# Side-chain mutations in a minibinder against a DUF3024 domain-containing protein

The site on the target, a DUF3024 domain-containing protein from a Deltaproteobacteria bacterium, posed a problem of shape and polarity. It combined a helical face of methionine, leucine and aromatic side chains with neighbouring strands, loops and charged groups. A binder had to cover the nonpolar surface while accommodating its polar border.

Target sequence: MAAGREGDELMADFTEAYVRRALEPRLRGHGTIEVQQSGPSGFTIIHHYTSEWNGRPVSLPIARLRPNGNMLRLYWKRANGRWAPYQSNGHGQFVDSLDSCLKEIDADRWRCFWG

Starting binder, a three-helix design of 63 residues: QLSAYAAFMYEAMKSKISTLSDEGKREDAYEKLDDFFADPSDPKATQDLKDVLKAVEEEEAAQ

Here is the predicted structure of the unmutated complex.
Amino acid sequence: MAAGREGDELMADFTEAYVRRALEPRLRGHGTIEVQQSGPSGFTIIHHYTSEWNGRPVSLPIARLRPNGNMLRLYWKRANGRWAPYQSNGHGQFVDSLDSCLKEIDADRWRCFWG
Amino acid sequence: QLSAYAAFMYEAMKSKISTLSDEGKREDAYEKLDDFFADPSDPKATQDLKDVLKAVEEEEAAQ
């Protein structure tokens, strides 16, 4: 862990800023986005917001991205709390560029990312 | 040794640098970006890129 530790942090911080820029606008000020590393170059996207039901803070993991070759595999968190591969149109695993994954999360066509 | 993810981040950082108004600063920043991606374990290259990205953010905030 000695060599490249600061470089890893720089990449993680830039990634968080990039993901926040892509996703926070849909929140219209309702909460913030955090990106947590989950293993080498994989990460989990967290939505932090205040519940309208009870006024308490909520930290909801909305998506996870993991390396798959030279692209990223997209995961969503099921109601039972387990991560599952996201499957566009019910076929195959969604494996694509970061921008494509973020577009899919933002659109939320199957209403599985944002709770 | 760039993965598709790292290559994307390189291009995203380069795009941010391109918004610097001063040509000399842009050219210097591009060199530091290349130095970092050539050796991400180099502490000097890492610090230089951090300083570049901070300068870009500061210029954006000052507009």
């Amino acid at each position: 862990m000695a060599a490249g530790r600061e470089g890893d942090e720089l990449m993680a911080d830039f990634t968080e800023a990039y993901v926040r820029r892509a996703l926070e606008p849909r929140l219209r000020g309702h909460g913030t986005i955090e990106v947590q590393q989950s293993g080498p170059s994989g990460f989990t996207i967290i939505h932090h917001y205040t519940s309208e039901w009870n006024g308490r803070p909520v930290s909801l993991p909305i998506a996870r991205l993991r390396p798959n070759g030279n692209m990223l595999r997209l995961y969503w968190k099921r109601a039972n709390g387990r991560w599952a591969p996201y499957q566009s149109n019910g076929h195959g695993q969604f494996v694509d560029s970061l921008d494509s994954c973020l577009k899919e999360i933002d659109a939320d066509r199957w209403r599985c990312f944002w709770g | 040794q760039l993965s598709a993810y790292a290559a994307f981040m390189y291009e995203a950082m380069k795009s941010k640098i391109s918004t610097l108004s001063d040509e000399g600063k842009r050219e210097d920043a591009y060199e530091k970006l290349d130095d970092f991606f050539a050796d991400p374990s180099d502490p000097k290259a890492t610090q230089d890129l951090k300083d570049v990205l901070k300068a870009v953010e500061e210029e954006e905030a000052a507009q």

All structures and binding changes described here were computational predictions, not observations. Each candidate was compared with the parent sequence, the best design at that point. Mutations refer to binder residues.

## Lys16→Thr/Phe36→Met

The first candidate was predicted to bind far worse than the parent sequence and was dropped. In the parent, Lys16 of helix 1 lay against target Phe14, near the like-charged target Arg21, while Phe36 of helix 2 covered target Gly7 and Met11. The candidate yielded no reliable bound structure. Lost nonpolar coverage may have outweighed any relief of charge repulsion, but the two mutations could not be separated.

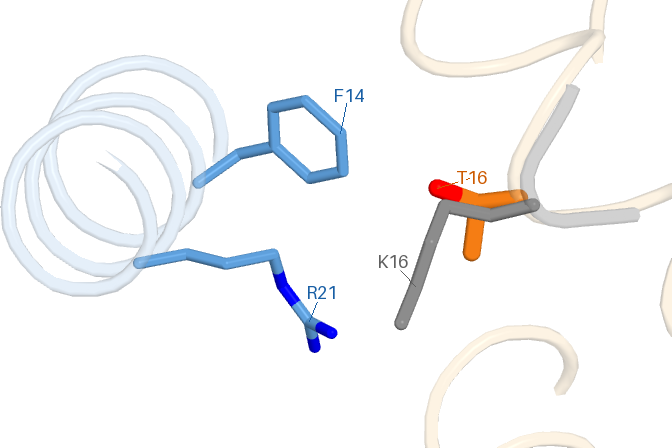
Lys16→Thr is overlaid on the parent's pose near target Phe14 and Arg21, with the old side chain gray, the new one orange and target residues blue. Only one of the repeated predictions is pictured each time, with dashes for its possible hydrogen bonds; only those that persist from model to model count as bonds in the text.

## Phe8→Val

With Phe8→Val, binding was expected to increase, and this candidate became the parent sequence. The phenylalanine in helix 1 had rested on target Tyr18 and Leu98, whereas valine met target Asn70, Met71 and Leu72. Binder Lys16 also reached target Tyr18. The smaller side chain may have let the helix settle more comfortably against the target.

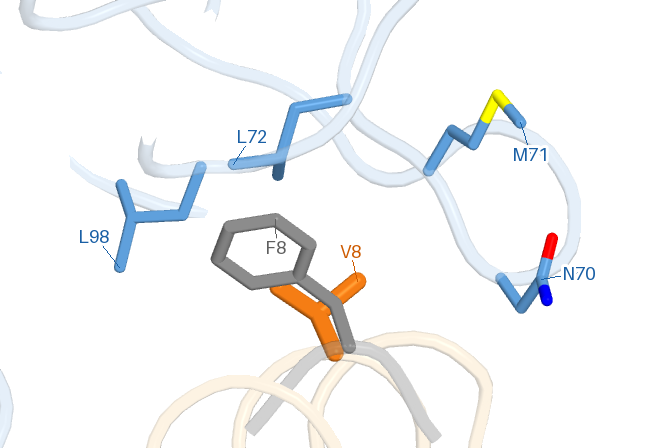
Phe8→Val is shown with the old binder overlaid on the new pose, beside target Asn70, Met71, Leu72 and Leu98.

## Ala4→Val

This substitution reduced predicted affinity and was not retained. Both residues, early in helix 1, touched target Pro67. However, binder Val8 left target Asn70 and Met71 and gained Leu98, and binder Pro40 lost target Ala3. The added bulk plausibly nudged the helix away from the Asn70 loop.

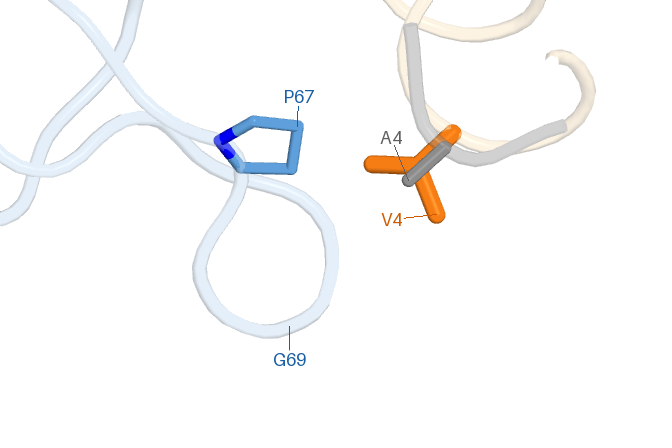
Ala4→Val is shown beside target Pro67 and Gly69.

## Asp34→Glu

The Asp34→Glu candidate was computed to bind better and became the parent sequence. Neither acid, in helix 2, made a persistent target contact, although binder Gln1 now touched target Met1. Glutamate generally suits helices better than aspartate, so the benefit may have been indirect; the contacts did not establish a cause.

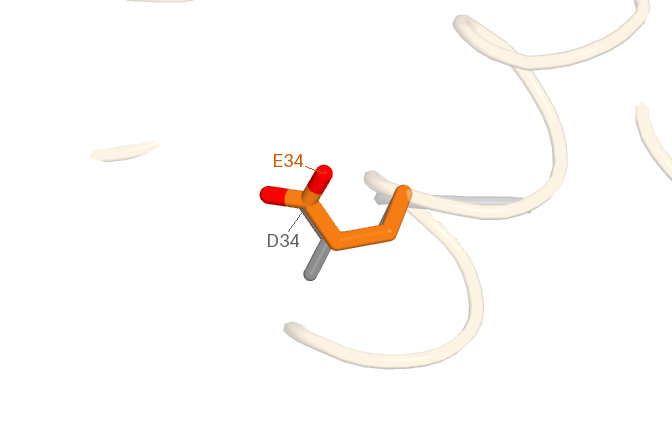
Asp34→Glu is shown with no target residue close enough to be drawn.

## Ala61→Gln

Predicted binding stayed about level given Ala61→Gln, and the parent sequence was kept. The alanine, near the end of helix 3, had only grazed target Arg21, and glutamine formed no lasting contact. Binder Gln1 lost target Met1 without evident cost. Position 61 appeared to be peripheral.

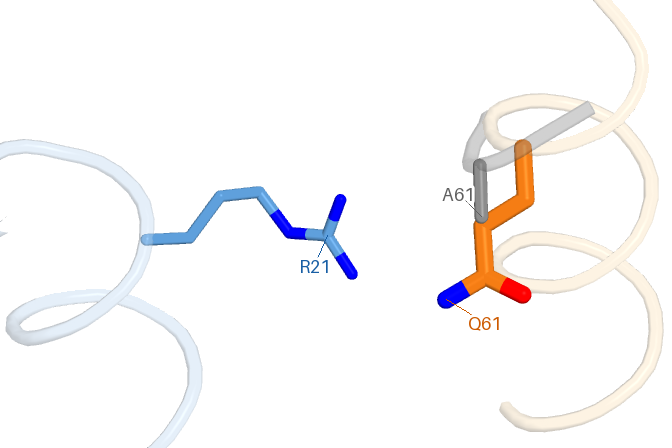
Ala61→Gln is shown near target Arg21.

## Glu57→Ala

This candidate's affinity was estimated to be far below that of the parent sequence, and it was discarded. Glu57 in helix 3 had brushed target Ala17, and alanine only brushed Arg21. The binder shifted, separating its Ala7 from target Asn70 and its Ala12 from target Phe14. Losing a negative charge near Arg21 may have mattered, though the slight direct contacts did not explain so large a change.

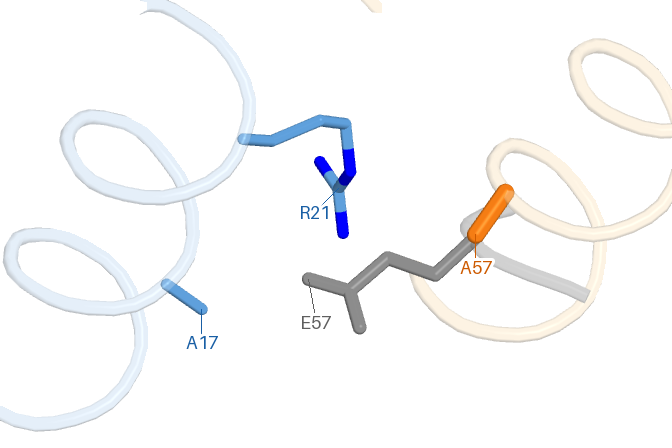
Glu57→Ala is shown near target Ala17 and Arg21.

## Thr46→Ser

Thr46→Ser was a predicted regression and was not adopted. The threonine in helix 3 had sat against target Glu6, whereas serine only skimmed Glu6, Gly7 and Leu10. Binder Lys50 also lost target Leu10. Threonine's extra methyl group probably helped fill this edge of the interface.

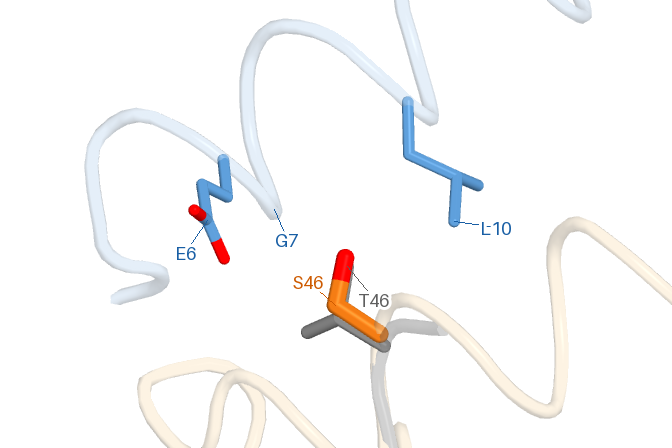
Thr46→Ser is shown beside target Glu6, Gly7 and Leu10.

## Ala6→Ile/Phe36→Ile

With both mutations present, binding was expected to fall sharply, and the parent sequence stood. Ala6 in helix 1 had lightly touched target Met11, and Phe36 had covered target Gly7. No dependable complex was obtained. A flat ring can lie closely over glycine, and both candidates lacking Phe36 fared badly, but each carried a second mutation that could have been responsible.

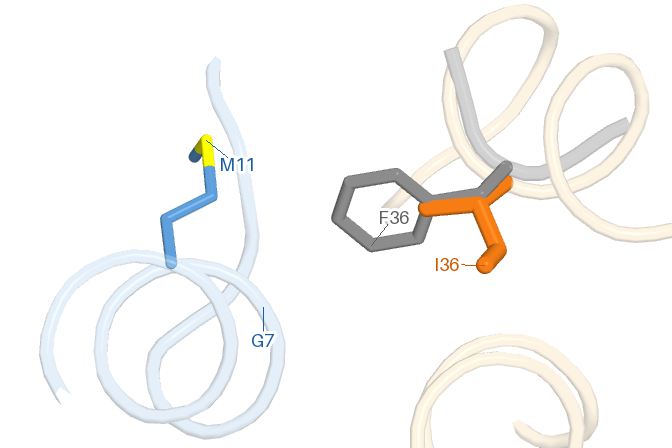
Phe36→Ile is overlaid on the parent's pose beside target Gly7 and Met11.

## Gln1→Tyr/Leu53→Arg

This pair greatly reduced predicted affinity and was rejected. The terminal Gln1 had hydrogen-bonded to the backbone of target Met1, and Leu53 in helix 3 had pressed against target Phe14. The candidate's binding arrangement could not be placed with confidence. Introducing a charge at a hydrophobic contact was a plausible cause, but it was not tested alone.

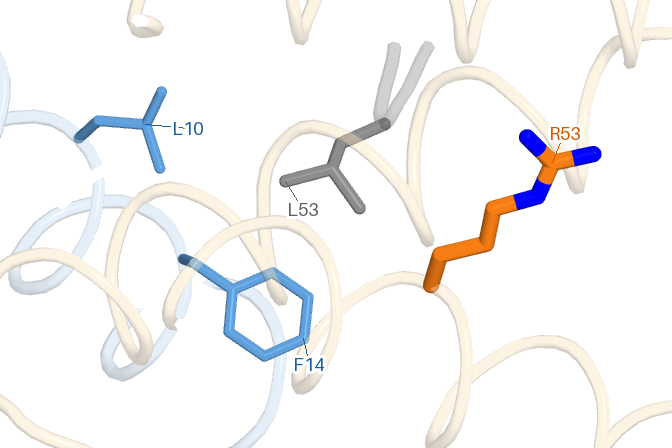
Leu53→Arg is overlaid on the parent's pose near target Leu10 and Phe14.

## Ala12→Leu

The Ala12→Leu candidate was modelled as a much weaker binder and was set aside. Alanine in helix 1 had fitted against target Phe14 and Leu98; leucine kept both and added Tyr18. Elsewhere, binder Gln1, Ala7 and Met13 lost target Met1, Asn70 and Met11, respectively. The larger residue probably acted as a wedge, gaining local contact at the expense of overall fit.

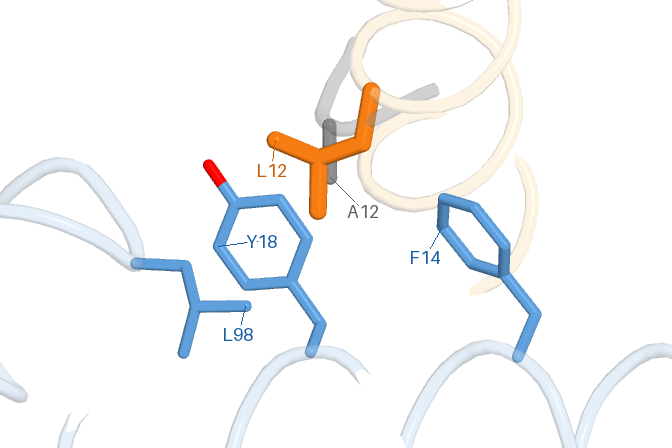
Ala12→Leu is shown among target Phe14, Tyr18 and Leu98.

## Met9→Tyr

Computed binding dropped steeply given Met9→Tyr, leaving the parent sequence in place. Met9 in helix 1 had nestled against target Met11, and no credible bound structure emerged with tyrosine. A rigid ring bearing a hydroxyl may have been unable to occupy space that suited a flexible, nonpolar chain.

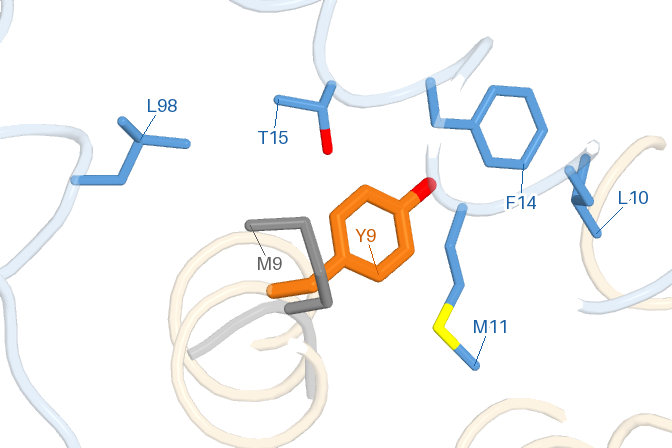
Met9→Tyr is shown near target Leu10, Met11, Phe14, Thr15 and Leu98.

## Leu2→Tyr

Affinity with Leu2→Tyr was estimated to be lower, and the mutation was not kept. Leucine in the binder's N-terminal loop had made only glancing contact with target Met1. Tyrosine lay against both Met1 and Pro40 of the target, while binder Gln1 lost Met1. These contacts did not clearly account for the decline.

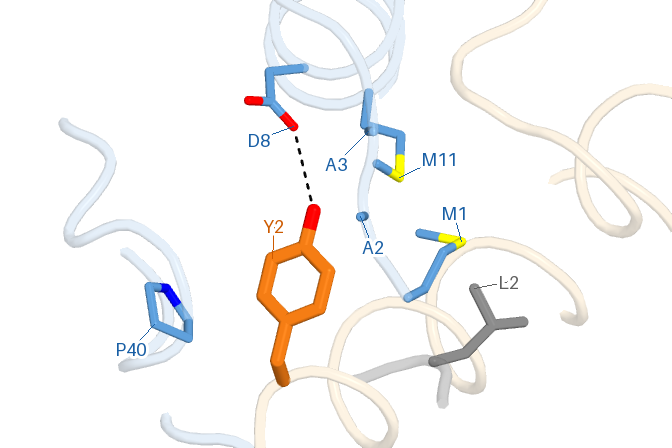
Leu2→Tyr is shown with the old binder overlaid on the new pose, near target Met1, Ala2, Ala3, Asp8, Met11 and Pro40.

## Met13→Gly

Met13→Gly was a large predicted setback and was discarded. The methionine had spanned target Met11 and Phe14, and without it the bound arrangement was uncertain. Glycine removed that hydrophobic cover and may also have destabilized helix 1.

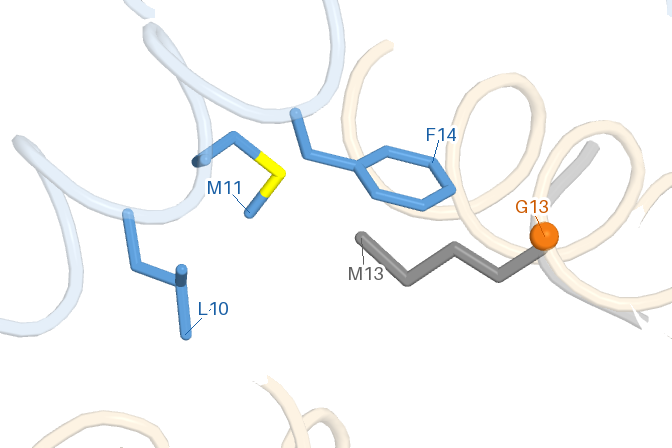
Met13→Gly is shown beside target Leu10, Met11 and Phe14.

## Val8→Ala/Lys16→Arg

With these mutations, binding was expected to improve, and both entered the parent sequence. Position 8 exchanged target Asn70, Met71 and Leu72 for Leu98. Arg16, like lysine, lay on target Phe14 and Tyr18 despite the nearby positive charge of Arg21. Binder Leu2, Ala4 and Met9 gained target Met1, Asn70 and Thr15, respectively, while binder Met13 lost target Met11. Closer seating of the helix or arginine's affinity for aromatic rings could have contributed, but neither mutation was tested alone.

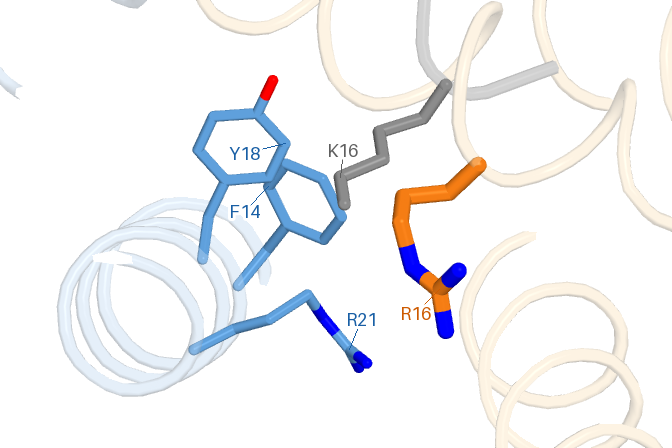
Lys16→Arg is shown beside target Phe14, Tyr18 and Arg21.

## Met13→Ile

This substitution strongly reduced predicted affinity and was not retained. Methionine had contacted target Phe14; isoleucine touched both Phe14 and Met11, but binder Phe37 lost target Met11. Together with the glycine result, this suggested that position 13 needed methionine's reach and flexibility as well as its hydrophobicity.

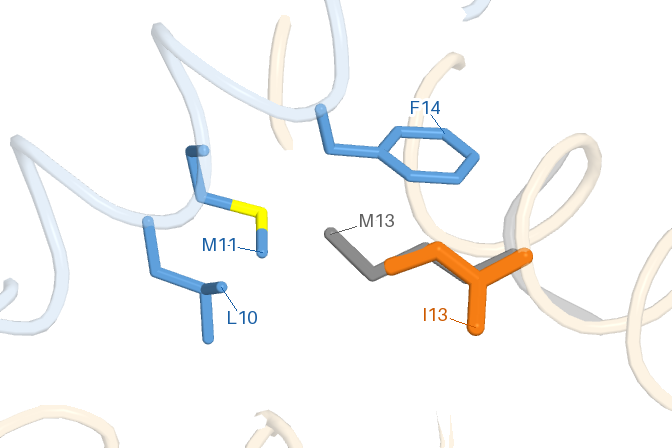
Met13→Ile is shown beside target Leu10, Met11 and Phe14.

## Ala4→Leu

The Ala4→Leu candidate was computed to bind far worse and was dropped. Alanine had tucked against target Pro67, Asn70 and Met71, whereas leucine met target Pro40 and Pro67. Binder Tyr5 lost its hydrogen bond to target Thr15, and binder Met9 lost target Phe14 while gaining Leu98. As with valine, extra bulk here appeared to displace helix 1.

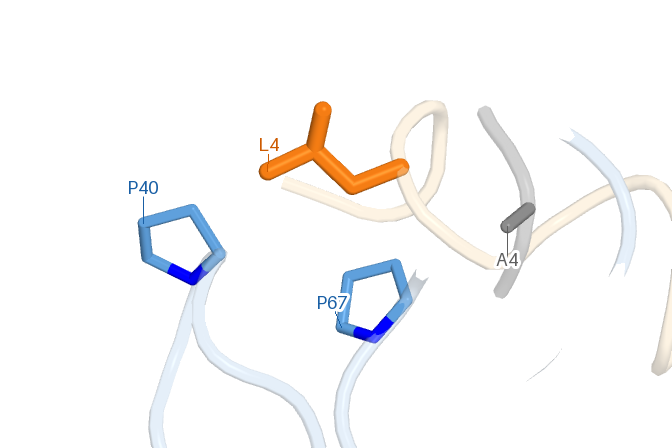
Ala4→Leu is shown with the old binder overlaid on the new pose, beside target Pro40 and Pro67.

## Final design

The best design carried Phe8→Ala (by way of valine), Lys16→Arg and Asp34→Glu. It was predicted to bind far better than the starting binder, with a confidently modelled interface.

Final sequence: QLSAYAAAMYEAMKSRISTLSDEGKREDAYEKLEDFFADPSDPKATQDLKDVLKAVEEEEAAQ

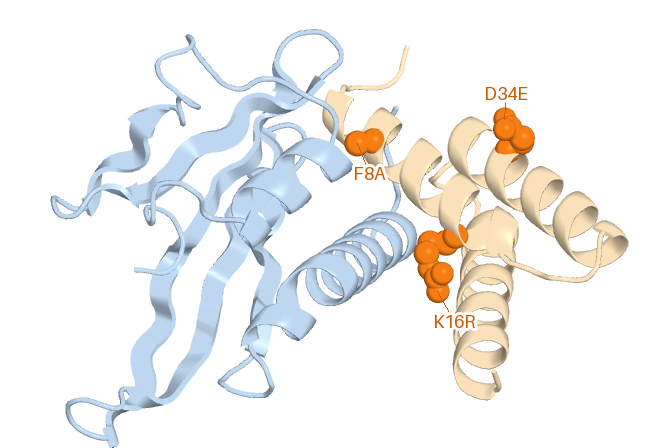
The final complex is shown with the target pale blue, the binder pale orange and side chains that differ from the start as orange spheres.

## What the predictions favored

Helix 1 of the binder carried much of the interface, and the predictions favored small residues where it approached the target closely: Ala4 by target Pro67, Asn70 and Met71, Ala8 by Leu98, and Ala12 by Phe14 and Tyr18. Flexible methionines were preferred at positions 9 and 13, over the target's Met11–Phe14 patch. Binder Tyr5 hydrogen-bonded to target Thr15 and Gln37, and binder Arg16 covered the target's Phe14 and Tyr18 rings.

The other helices supplied nonpolar cover, with binder Phe36 and Phe37 over target Met11, Leu49 on Leu10, and Leu53 on Phe14, although none of these was varied alone. At the edges, threonine was favored over serine at position 46 and glutamate over alanine at 57; in the final model, binder Glu57 and Glu60 formed salt bridges with target Arg21. Glutamate was also preferred at the non-contacting position 34.

The predictions argued against enlarging positions 4 and 12, placing an aromatic ring at 2, 8 or 9, and substituting glycine or isoleucine at 13. Added local contact often came with weaker predicted binding when contacts elsewhere were lost.